Building a nanobody against a bacterial antibiotic biosynthesis monooxygenase

The target is an antibiotic biosynthesis monooxygenase from bacteria, and the sequence used here may be one domain of a longer protein. The binder is a nanobody, the single-domain antibody fragment that grips with three loops, CDR1, CDR2 and CDR3.

Target sequence: MIARTWNGRVPAHHADGFERHLLATGVAEAARLAGYAGAQILRDEANGHVEFRLITYWDDWAAIRRFAGEELTAAVLYPGDEAYELIPGTTVRHHLVSFGHPLTERPDAA

Starting nanobody: QVQLQESGGGLVQAGGSLRLSCAASGSISSSNAMGWYRQAPGKQREFVAISILEYTDYAGSVKGRFTISRDNAKNTVYLQMNSLEPEDTAVYYCNVFFDREFYWGQGTQVTVSA

Backbone model:
Amino acid sequence: MIARTWNGRVPAHHADGFERHLLATGVAEAARLAGYAGAQILRDEANGHVEFRLITYWDDWAAIRRFAGEELTAAVLYPGDEAYELIPGTTVRHHLVSFGHPLTERPDAA
Amino acid sequence: QVQLQESGGGLVQAGGSLRLSCAASGSISSSNAMGWYRQAPGKQREFVAISILEYTDYAGSVKGRFTISRDNAKNTVYLQMNSLEPEDTAVYYCNVFFDREFYWGQGTQVTVSA
């Protein structure tokens, strides 16, 4: 299993909208492909911005090539990103997953 | 290419309910993200609800009153709108993300009278 990590940041007032956008574009597109194994979105807020980290999990490199094409370290960017004033990472990192424990599902905050 | 058609809009009294439908044509699958947005006169289009995989999310102003659901066999998304308020008056738009593009319907008018 391989983790593919992308980073980008937006102004804090765009953060909730951008997260929905990222789910609808990057996560949903990845999830349609054979060999997709899951995703996580992480947030860190500082200085009026929110930094996003999207981690997608894949069975193998062939699965990642189906998503990202031949330039594996290039970020996949989507139309509409600019509406959120996104400062995108243009490259991604890949790591072999050596251990994983399933996350416990959390109820939505009220 | 994807075509979207909304239906189910209309005039309703405050406290009433409506169910919107959006049928998608073309080669979309059940895993494509589908959502609802609305635009009131003189305002910008705003997010209402989204269905992505088995995940749903709502704007804070409609949480608990609106429910998005999906019939994957029909490529159709629904918006059940309960406890409608005059502030819910808008044109409601459906969208889908497909083949790295967003597609939008023409909209359906919802009018909530006091």
């Amino acid at each position: 299993m391989i983790a593919r990590t992308w980073n980008g940041r937006v102004p804090a007032h765009h953060a909730d909208g951008f997260e929905r956008h990222l789910l609808a574009t990057g996560v949903a597109e990845a999830a349609r492909l054979a060999g997709y194994a899951g995703a996580q979105i992480l947030r860190d807020e500082a200085n009026g911005h929110v930094e996003f980290r999207l981690i997608t999990y894949w069975d193998d490199w062939a699965a990642i090539r189906r998503f990202a094409g031949e330039e594996l370290t290039a970020a996949v960017l989507y139309p509409g990103d600019e509406a959120y004033e996104l400062i995108p990472g243009t490259t991604v990192r890949h790591h072999l997953v050596s251990f994983g424990h399933p996350l416990t599902e959390r109820p939505d905050a009220a | 290419q994807v075509q979207l058609q909304e239906s189910g809009g209309g005039l309703v009294q405050a406290g009433g309910s409506l169910r919107l439908s959006c049928a998608a044509s073309g080669s979309i699958s059940s895993s494509n993200a589908m959502g609802w947005y609305r635009q009131a006169p003189g305002k910008q289009r705003e997010f209402v609800a989204i269905s992505i995989l088995e995940y749903t999310d709502y704007a804070g102003s409609v949480k608990g009153r609106f429910t998005i659901s999906r019939d994957n066999a029909k490529n159709t998304v629904y918006l059940q709108m309960n406890s409608l308020e005059p502030e819910d008056t808008a044109v409601y738009y459906c969208n889908v993300f497909f083949d790295r593009e967003f597609y939008w319907g023409q909209g359906t008018q919802v009018t909530v009278s006091a």

Nothing here was measured: the structures are computed, and every reported effect comes from an interface score given by a structure prediction model.

The starting nanobody sits on a helical stretch of the target, from Glu19 to Arg32, and on a nearby loop around Tyr78. This surface mixes greasy residues (Leu23, Ala24, Val27, Ala28) with charged ones (Glu19, Arg20, Glu29, Arg32). In CDR1, the binder's Ser31 and Asn32 lie against the target's Arg32, and Ala33 against Ala24. In CDR2, Ile52 and Tyr55 cover Leu23, while Asp57 forms a salt bridge with Arg20. In CDR3, Phe97 touches Thr25 and Tyr78, Arg100 pairs with Glu29, and Phe102 rests on His21 and Thr25. Phe47, from the framework, adds contact with Arg20.

The first mutant combines L53P in CDR2 with R100K and F102L in CDR3. It is predicted to bind far worse, so the starting design remains the parent sequence. Leu53 makes little contact with the target, but Arg100 has its salt bridge to Glu29 and Phe102 its packing on His21 and Thr25. The model finds no dependable placement for the mutant, so its contacts can't explain the loss. Lysine keeps arginine's positive charge, so charge alone is unlikely to be the reason.

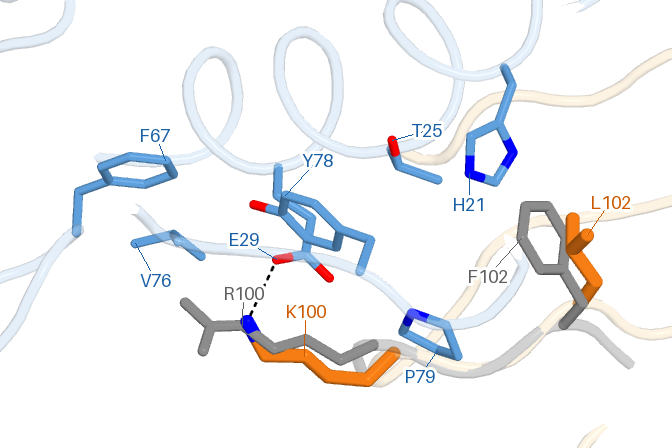
Close-up of R100K and F102L near the target's His21, Thr25, Glu29 and Tyr78, with the old side chains in gray, the new ones in orange and the target's residues in blue. In every panel, a dashed line is a polar contact in that particular model; some don't hold up in repeat predictions, and the text doesn't count them.

The next mutant carries S29K in CDR1 and I52L in CDR2. Predicted binding is weaker, and the parent sequence is unchanged. Ser29 only grazes the target's Arg32, and Lys29 finds no lasting partner. Ile52 covers Leu23 and Ala24, whereas Leu52 touches Ala28 instead. One likely factor is that lysine brings a positive charge close to Arg32, which is also positive, but the two mutations were not separated.

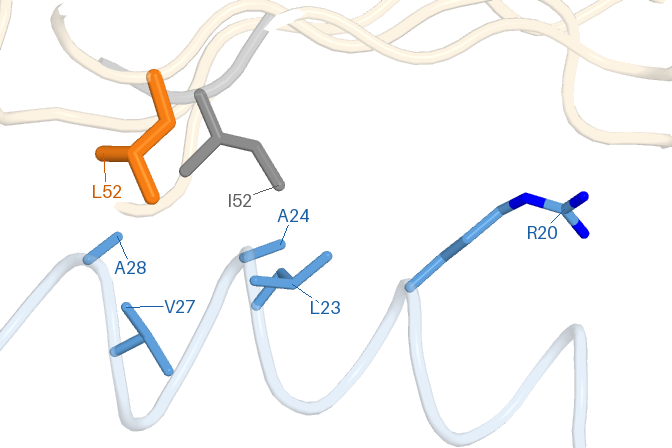
Close-up of I52L beside the target's Leu23, Ala24 and Ala28.

S31A and F102L come together in the following mutant, which is inferior by the score and is set aside. Ala31 still touches the target's Arg32, though without serine's hydroxyl. Leu102 loses the contacts that Phe102 had with His21 and Thr25, and the unchanged Asn32 loses its hold on Arg32. Leucine is smaller than phenylalanine and has no aromatic ring, which may be why it fails to reach the same residues.

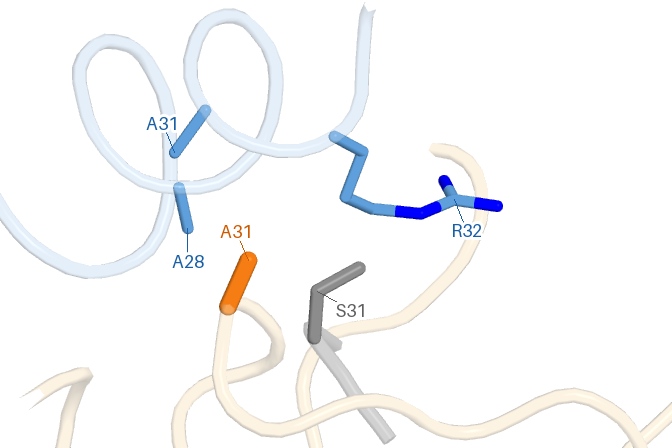
Close-up of S31A beside the target's Ala28, Ala31 and Arg32.

Three mutations enter at once in the next mutant: A33F in CDR1, with Y55W and D57E in CDR2. The modelled interaction gets much weaker, and the parent sequence stays. In the parent, Ala33 sits on the target's Ala24, Tyr55 on Leu23, and Asp57 pairs with Arg20. The mutant has no reliable pose, so which contacts fail is unknown. Size is a reasonable suspect, since all three new side chains are larger than the ones they replace.

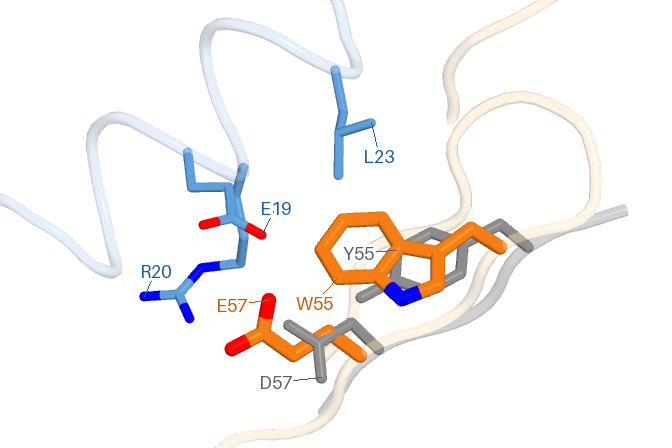
Close-up of Y55W and D57E, laid onto the parent's pose, near the target's Glu19, Arg20 and Leu23.

Two CDR3 mutations follow, F98L and F102Y. This mutant is predicted to improve binding and becomes the new parent sequence. Residue 98 has no steady contact with the target before or after. Tyr102 still packs on His21 and adds a hydrogen bond to it, which phenylalanine, lacking a hydroxyl, cannot do with its side chain. That bond may account for the gain, although F98L was not tested apart. The gain comes despite losses elsewhere, including the salt bridge between Asp57 and the target's Arg20.

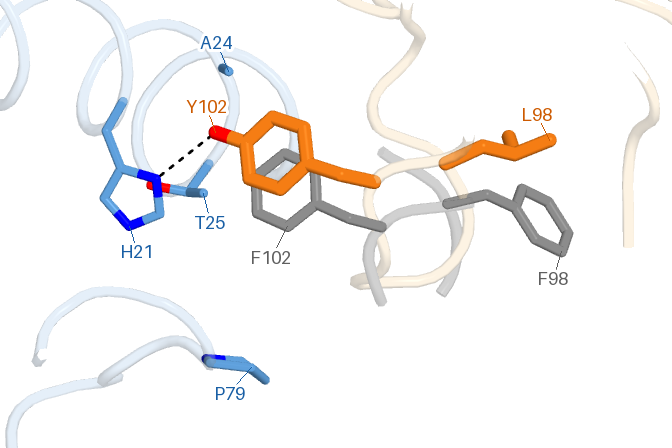
Close-up of F102Y and F98L near the target's His21, Ala24, Thr25 and Pro79.

The next mutant joins S31T in CDR1 to I50F and Y55R in CDR2. It is superior by the score and is carried forward. Thr31 keeps serine's contacts with the target's Arg32 and adds a side-chain hydrogen bond. Phe50 extends the packing on Arg20 to Leu23. Arg55 still covers Leu23 and now forms a salt bridge with Glu19, while Asp57 regains its own with Arg20. The new pairing of opposite charges at Glu19 probably helps, but the three mutations share the credit.

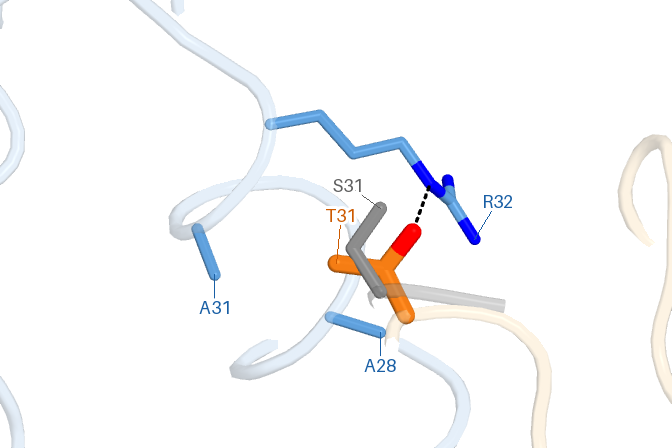
Close-up of S31T beside the target's Ala28, Ala31 and Arg32.

All three mutations in the next mutant fall in CDR2: F50Y, R55I and D57A. It is predicted to bind far worse, and the parent sequence holds. No trustworthy pose emerges, so the contacts of the new residues can't be read. What the parent has there is clear: Phe50 on the target's Arg20 and Leu23, Arg55 paired with Glu19, and Asp57 paired with Arg20. Isoleucine and alanine are uncharged, so neither salt bridge can form, a plausible cause of so large a drop.

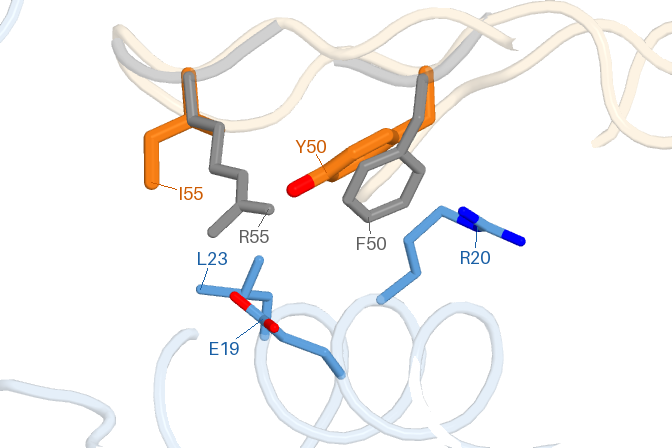
Close-up of F50Y and R55I, laid onto the parent's pose, near the target's Glu19, Arg20 and Leu23.

CDR2 changes again with F50L and D57E, this time alongside Y102N in CDR3. Predicted binding is much weaker, and the mutant is dropped. Leu50 touches only the target's Arg20, no longer Leu23. Glu57 lies against Arg20 without the salt bridge, even though it keeps the negative charge. Asn102 loses both the packing on His21 and the hydrogen bond to it. The smaller, non-aromatic residues at 50 and 102 may simply cover less of the target, but the model can't apportion the loss.

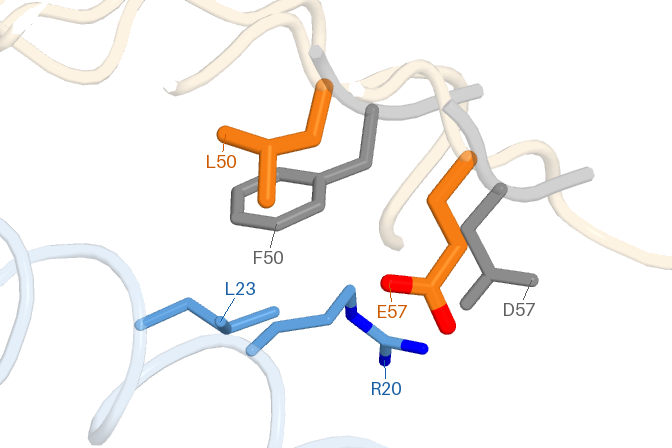
Close-up of F50L and D57E beside the target's Arg20 and Leu23.

Y102N appears once more, now paired with A33I in CDR1. This mutant is predicted to impair binding, so the parent sequence is kept. Ile33 still sits on the target's Ala24, as Ala33 did. Asn102 again has no steady contact with His21, and the salt bridge from Asp57 to Arg20 disappears as well. Asparagine has no aromatic ring to lay against His21, which probably contributes, though the bulkier residue at 33 may also matter.

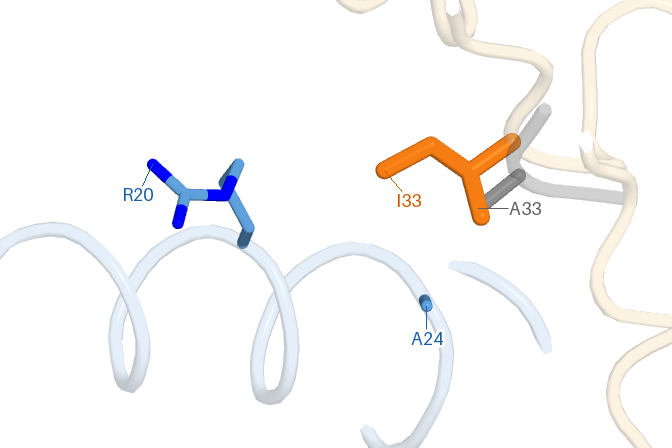
Close-up of A33I beside the target's Arg20 and Ala24.

F50E in CDR2 is then combined with F97Y and R100P in CDR3. The modelled interaction is far weaker, and the parent sequence stays in place. Glu50 touches the target's Arg20 but not Leu23. Tyr97 keeps phenylalanine's contacts with Ala24 and Thr25. The clearest loss is at 100, where arginine's salt bridge with Glu29 and packing on Tyr78 give way to a faint touch on Pro79. Proline has no charge to offer Glu29, which likely accounts for part of the drop.

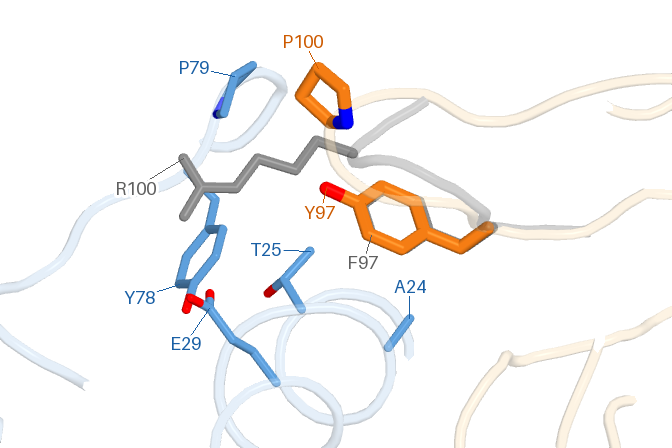
Close-up of F97Y and R100P near the target's Ala24, Thr25, Glu29, Tyr78 and Pro79.

T31H in CDR1 and F50Y in CDR2 make up the next mutant. By the score it is about level with the parent sequence, which is retained. His31 gives up threonine's hydrogen bonds to the target's Arg32 for one to the backbone of Ala31. Tyr50 gains a hydrogen bond to the backbone of Arg20 but leaves Leu23, and the salt bridge from Asp57 is lost. The new polar contacts perhaps offset what goes missing.

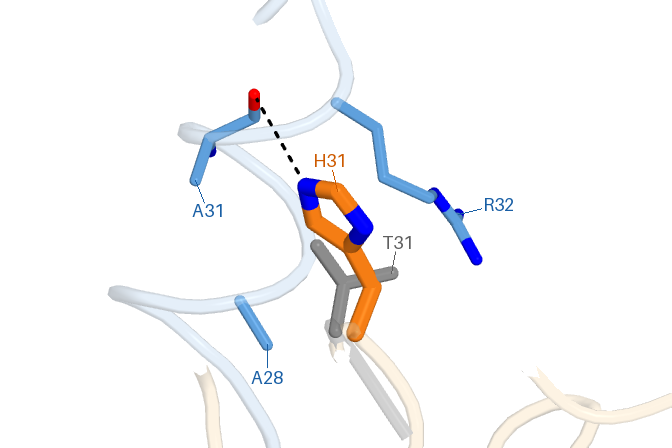
Close-up of T31H beside the target's Ala28, Ala31 and Arg32.

The next mutant brings N32D in CDR1 together with I52F in CDR2. It is predicted to bind better and takes over as the parent sequence. Asn32 had only a slight touch on the target's Arg32, while Asp32 forms a salt bridge with it. Phe52 spreads from Leu23 onto Val27 and Ala28. Thr31 loses its contacts with Arg32 in the process. A negative charge facing a positive one, plus a larger greasy surface, fits the gain, but the two effects can't be told apart.

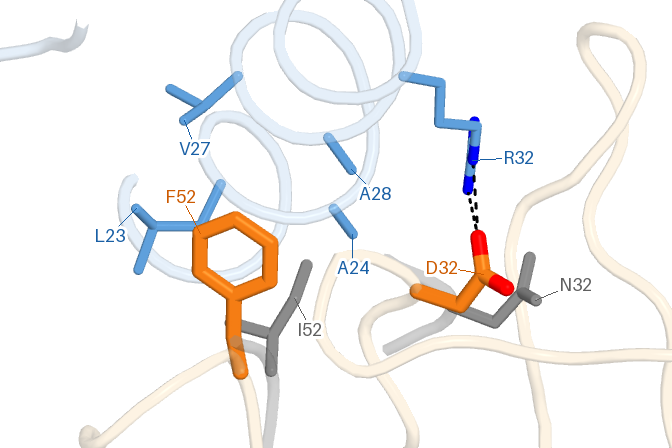
Close-up of I52F and N32D near the target's Leu23, Val27, Ala28 and Arg32.

Both mutations in the following mutant, F97W and R100N, are in CDR3. Predicted binding is weaker, and the parent sequence is unchanged. Trp97 stays on the target's Ala24 and Thr25 and gains a hydrogen bond to Glu29, but loses its packing on Tyr78 and its backbone hydrogen bond to Arg32. Asn100 keeps none of arginine's bonds to Glu29 or to the backbone of Leu77. Asparagine is neutral, so the lost charge pairing with Glu29 is a likely contributor.

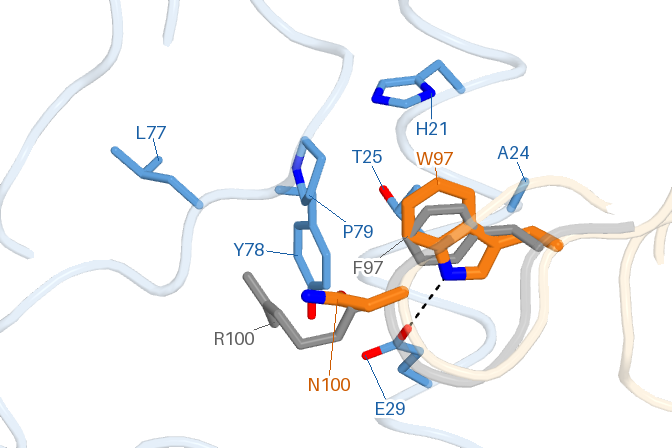
Close-up of F97W and R100N near the target's Ala24, Thr25, Glu29, Tyr78 and Pro79.

D32T and F52W are tried together next. The mutant is inferior by the score and goes no further. Trp52 covers the same target residues as Phe52: Leu23, Val27 and Ala28. Thr32, by contrast, hardly meets Arg32, and the salt bridge is gone. Threonine carries no charge, so position 32 looks like the likelier source of the loss, though tryptophan's extra size can't be ruled out.

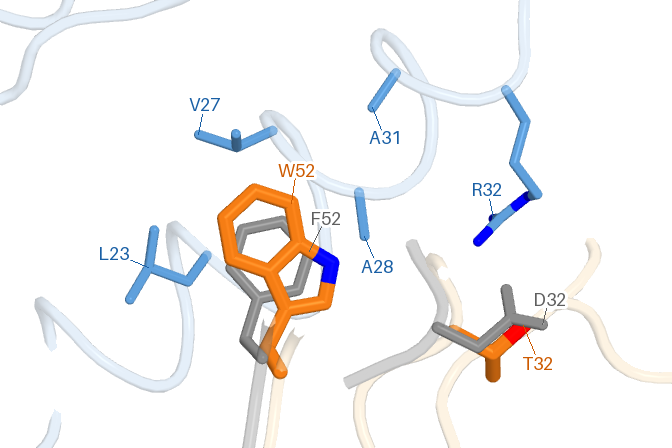
Close-up of F52W and D32T near the target's Leu23, Val27, Ala28 and Arg32.

The next mutant holds A33S in CDR1 and Y102R in CDR3. It is predicted to bind much worse, leaving the parent sequence as it was. Ser33 still rests on the target's Ala24. Arg102 has only a glancing contact with His21, where tyrosine had packing and a hydrogen bond. Phe97 also loses touch with Glu29 and Tyr78. Swapping an aromatic ring for a charged chain may explain part of this, but serine's polarity at 33 could add to it.

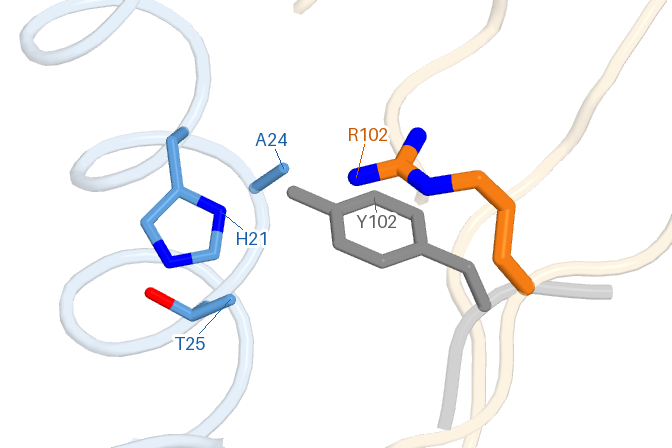
Close-up of Y102R near the target's His21, Ala24 and Thr25.

F50Y and F52I in CDR2 are joined by F97P in CDR3. Predicted binding falls sharply, and the parent sequence remains. The whole nanobody shifts on the target. Tyr50 trades Leu23 for Ala24, Ile52 loses Val27, and Pro97 holds on to Ala24 alone, without phenylalanine's contacts with Thr25, Glu29 and Tyr78. Proline is much smaller than phenylalanine and not aromatic, which could account for the lost coverage at 97.

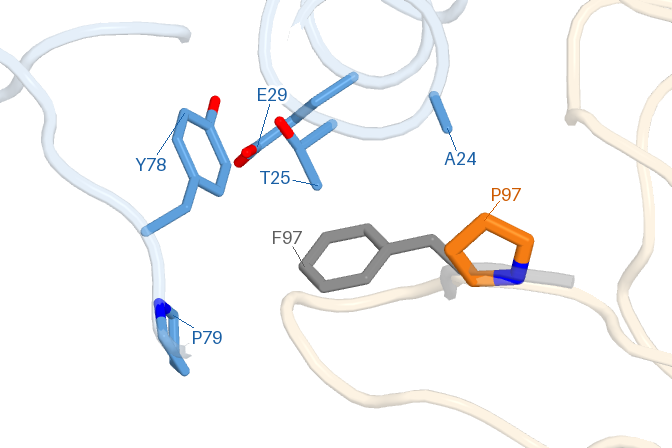
Close-up of F97P near the target's Ala24, Thr25, Glu29, Tyr78 and Pro79.

T31D in CDR1 is combined with F97K and R100I in CDR3. This mutant is predicted to bind far worse and is not carried forward. With no settled pose, its contacts say nothing about the cause. In the parent, Phe97 packs across the target's Ala24, Thr25, Glu29 and Tyr78, and Arg100 pairs with Glu29. Isoleucine has no charge for that pairing, which is one probable part of the loss.

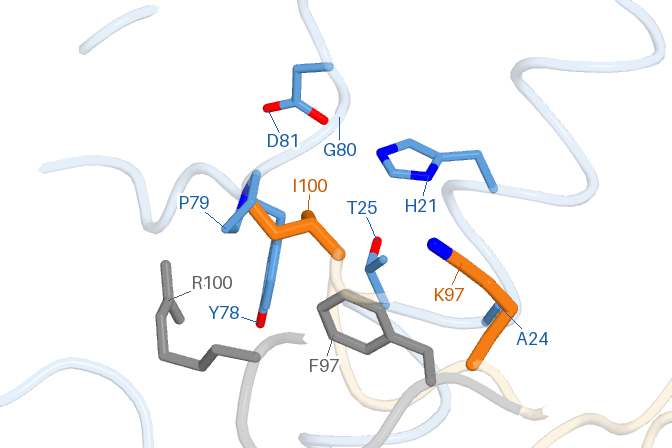
Close-up of F97K and R100I, laid onto the parent's pose, near the target's Ala24, Thr25, Tyr78 and Pro79.

That was the last mutant, so the best design is the one that gained N32D and I52F. It differs from the starting nanobody by S31T, N32D, I50F, I52F, Y55R, F98L and F102Y, and it is predicted to bind far better than that start.

Final nanobody: QVQLQESGGGLVQAGGSLRLSCAASGSISSTDAMGWYRQAPGKQREFVAFSFLERTDYAGSVKGRFTISRDNAKNTVYLQMNSLEPEDTAVYYCNVFLDREYYWGQGTQVTVSA

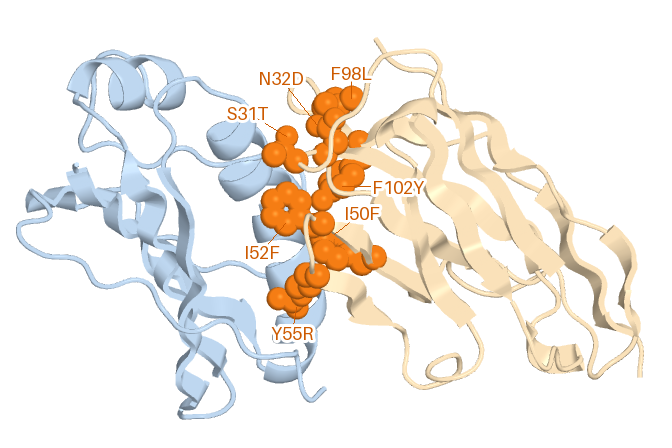
The whole final complex, with the target in pale blue, the nanobody in pale orange and the side chains that differ from the start as orange spheres.

What does this target want from a binder? The predictions favor greasy, mostly aromatic side chains over the helix, framed by charges that match the target's own. Because every mutant carried at least two mutations, each lesson is a tendency rather than a proven effect.

In CDR2, phenylalanine at 50 and 52 suits the patch around Leu23, Val27 and Ala28. Leucine or glutamate at 50 appears only in losing mutants, while tyrosine there was level once and part of two large losses. Position 55 favors arginine, which can pair with Glu19 and still cover Leu23. Position 57 favors aspartate facing Arg20: glutamate and alanine both came with large losses.

In CDR1, aspartate at 32 offers the negative charge that Arg32 calls for. Position 33 is best left as alanine, since phenylalanine, isoleucine and serine all came with losses, even where contact with Ala24 survived. Position 31 is less clear. Threonine arrived with a gain and histidine was level, but threonine's bonds to Arg32 vanished once Asp32 was in place.

In CDR3, phenylalanine at 97 and arginine at 100 look hardest to replace. Tyrosine, tryptophan, proline and lysine at 97 all came with losses, as did lysine, proline, asparagine and isoleucine at 100. Arginine there meets Glu29 and also reaches Tyr78 and the backbone of Leu77. Position 102 favors tyrosine, which both packs on and hydrogen bonds to His21; leucine, asparagine and arginine lose that hold wherever a pose could be read.

The things to avoid are uncharged residues where a salt bridge stands, small or polar ones where an aromatic ring covers the helix, and proline in the contact loops, which came with a large loss each time.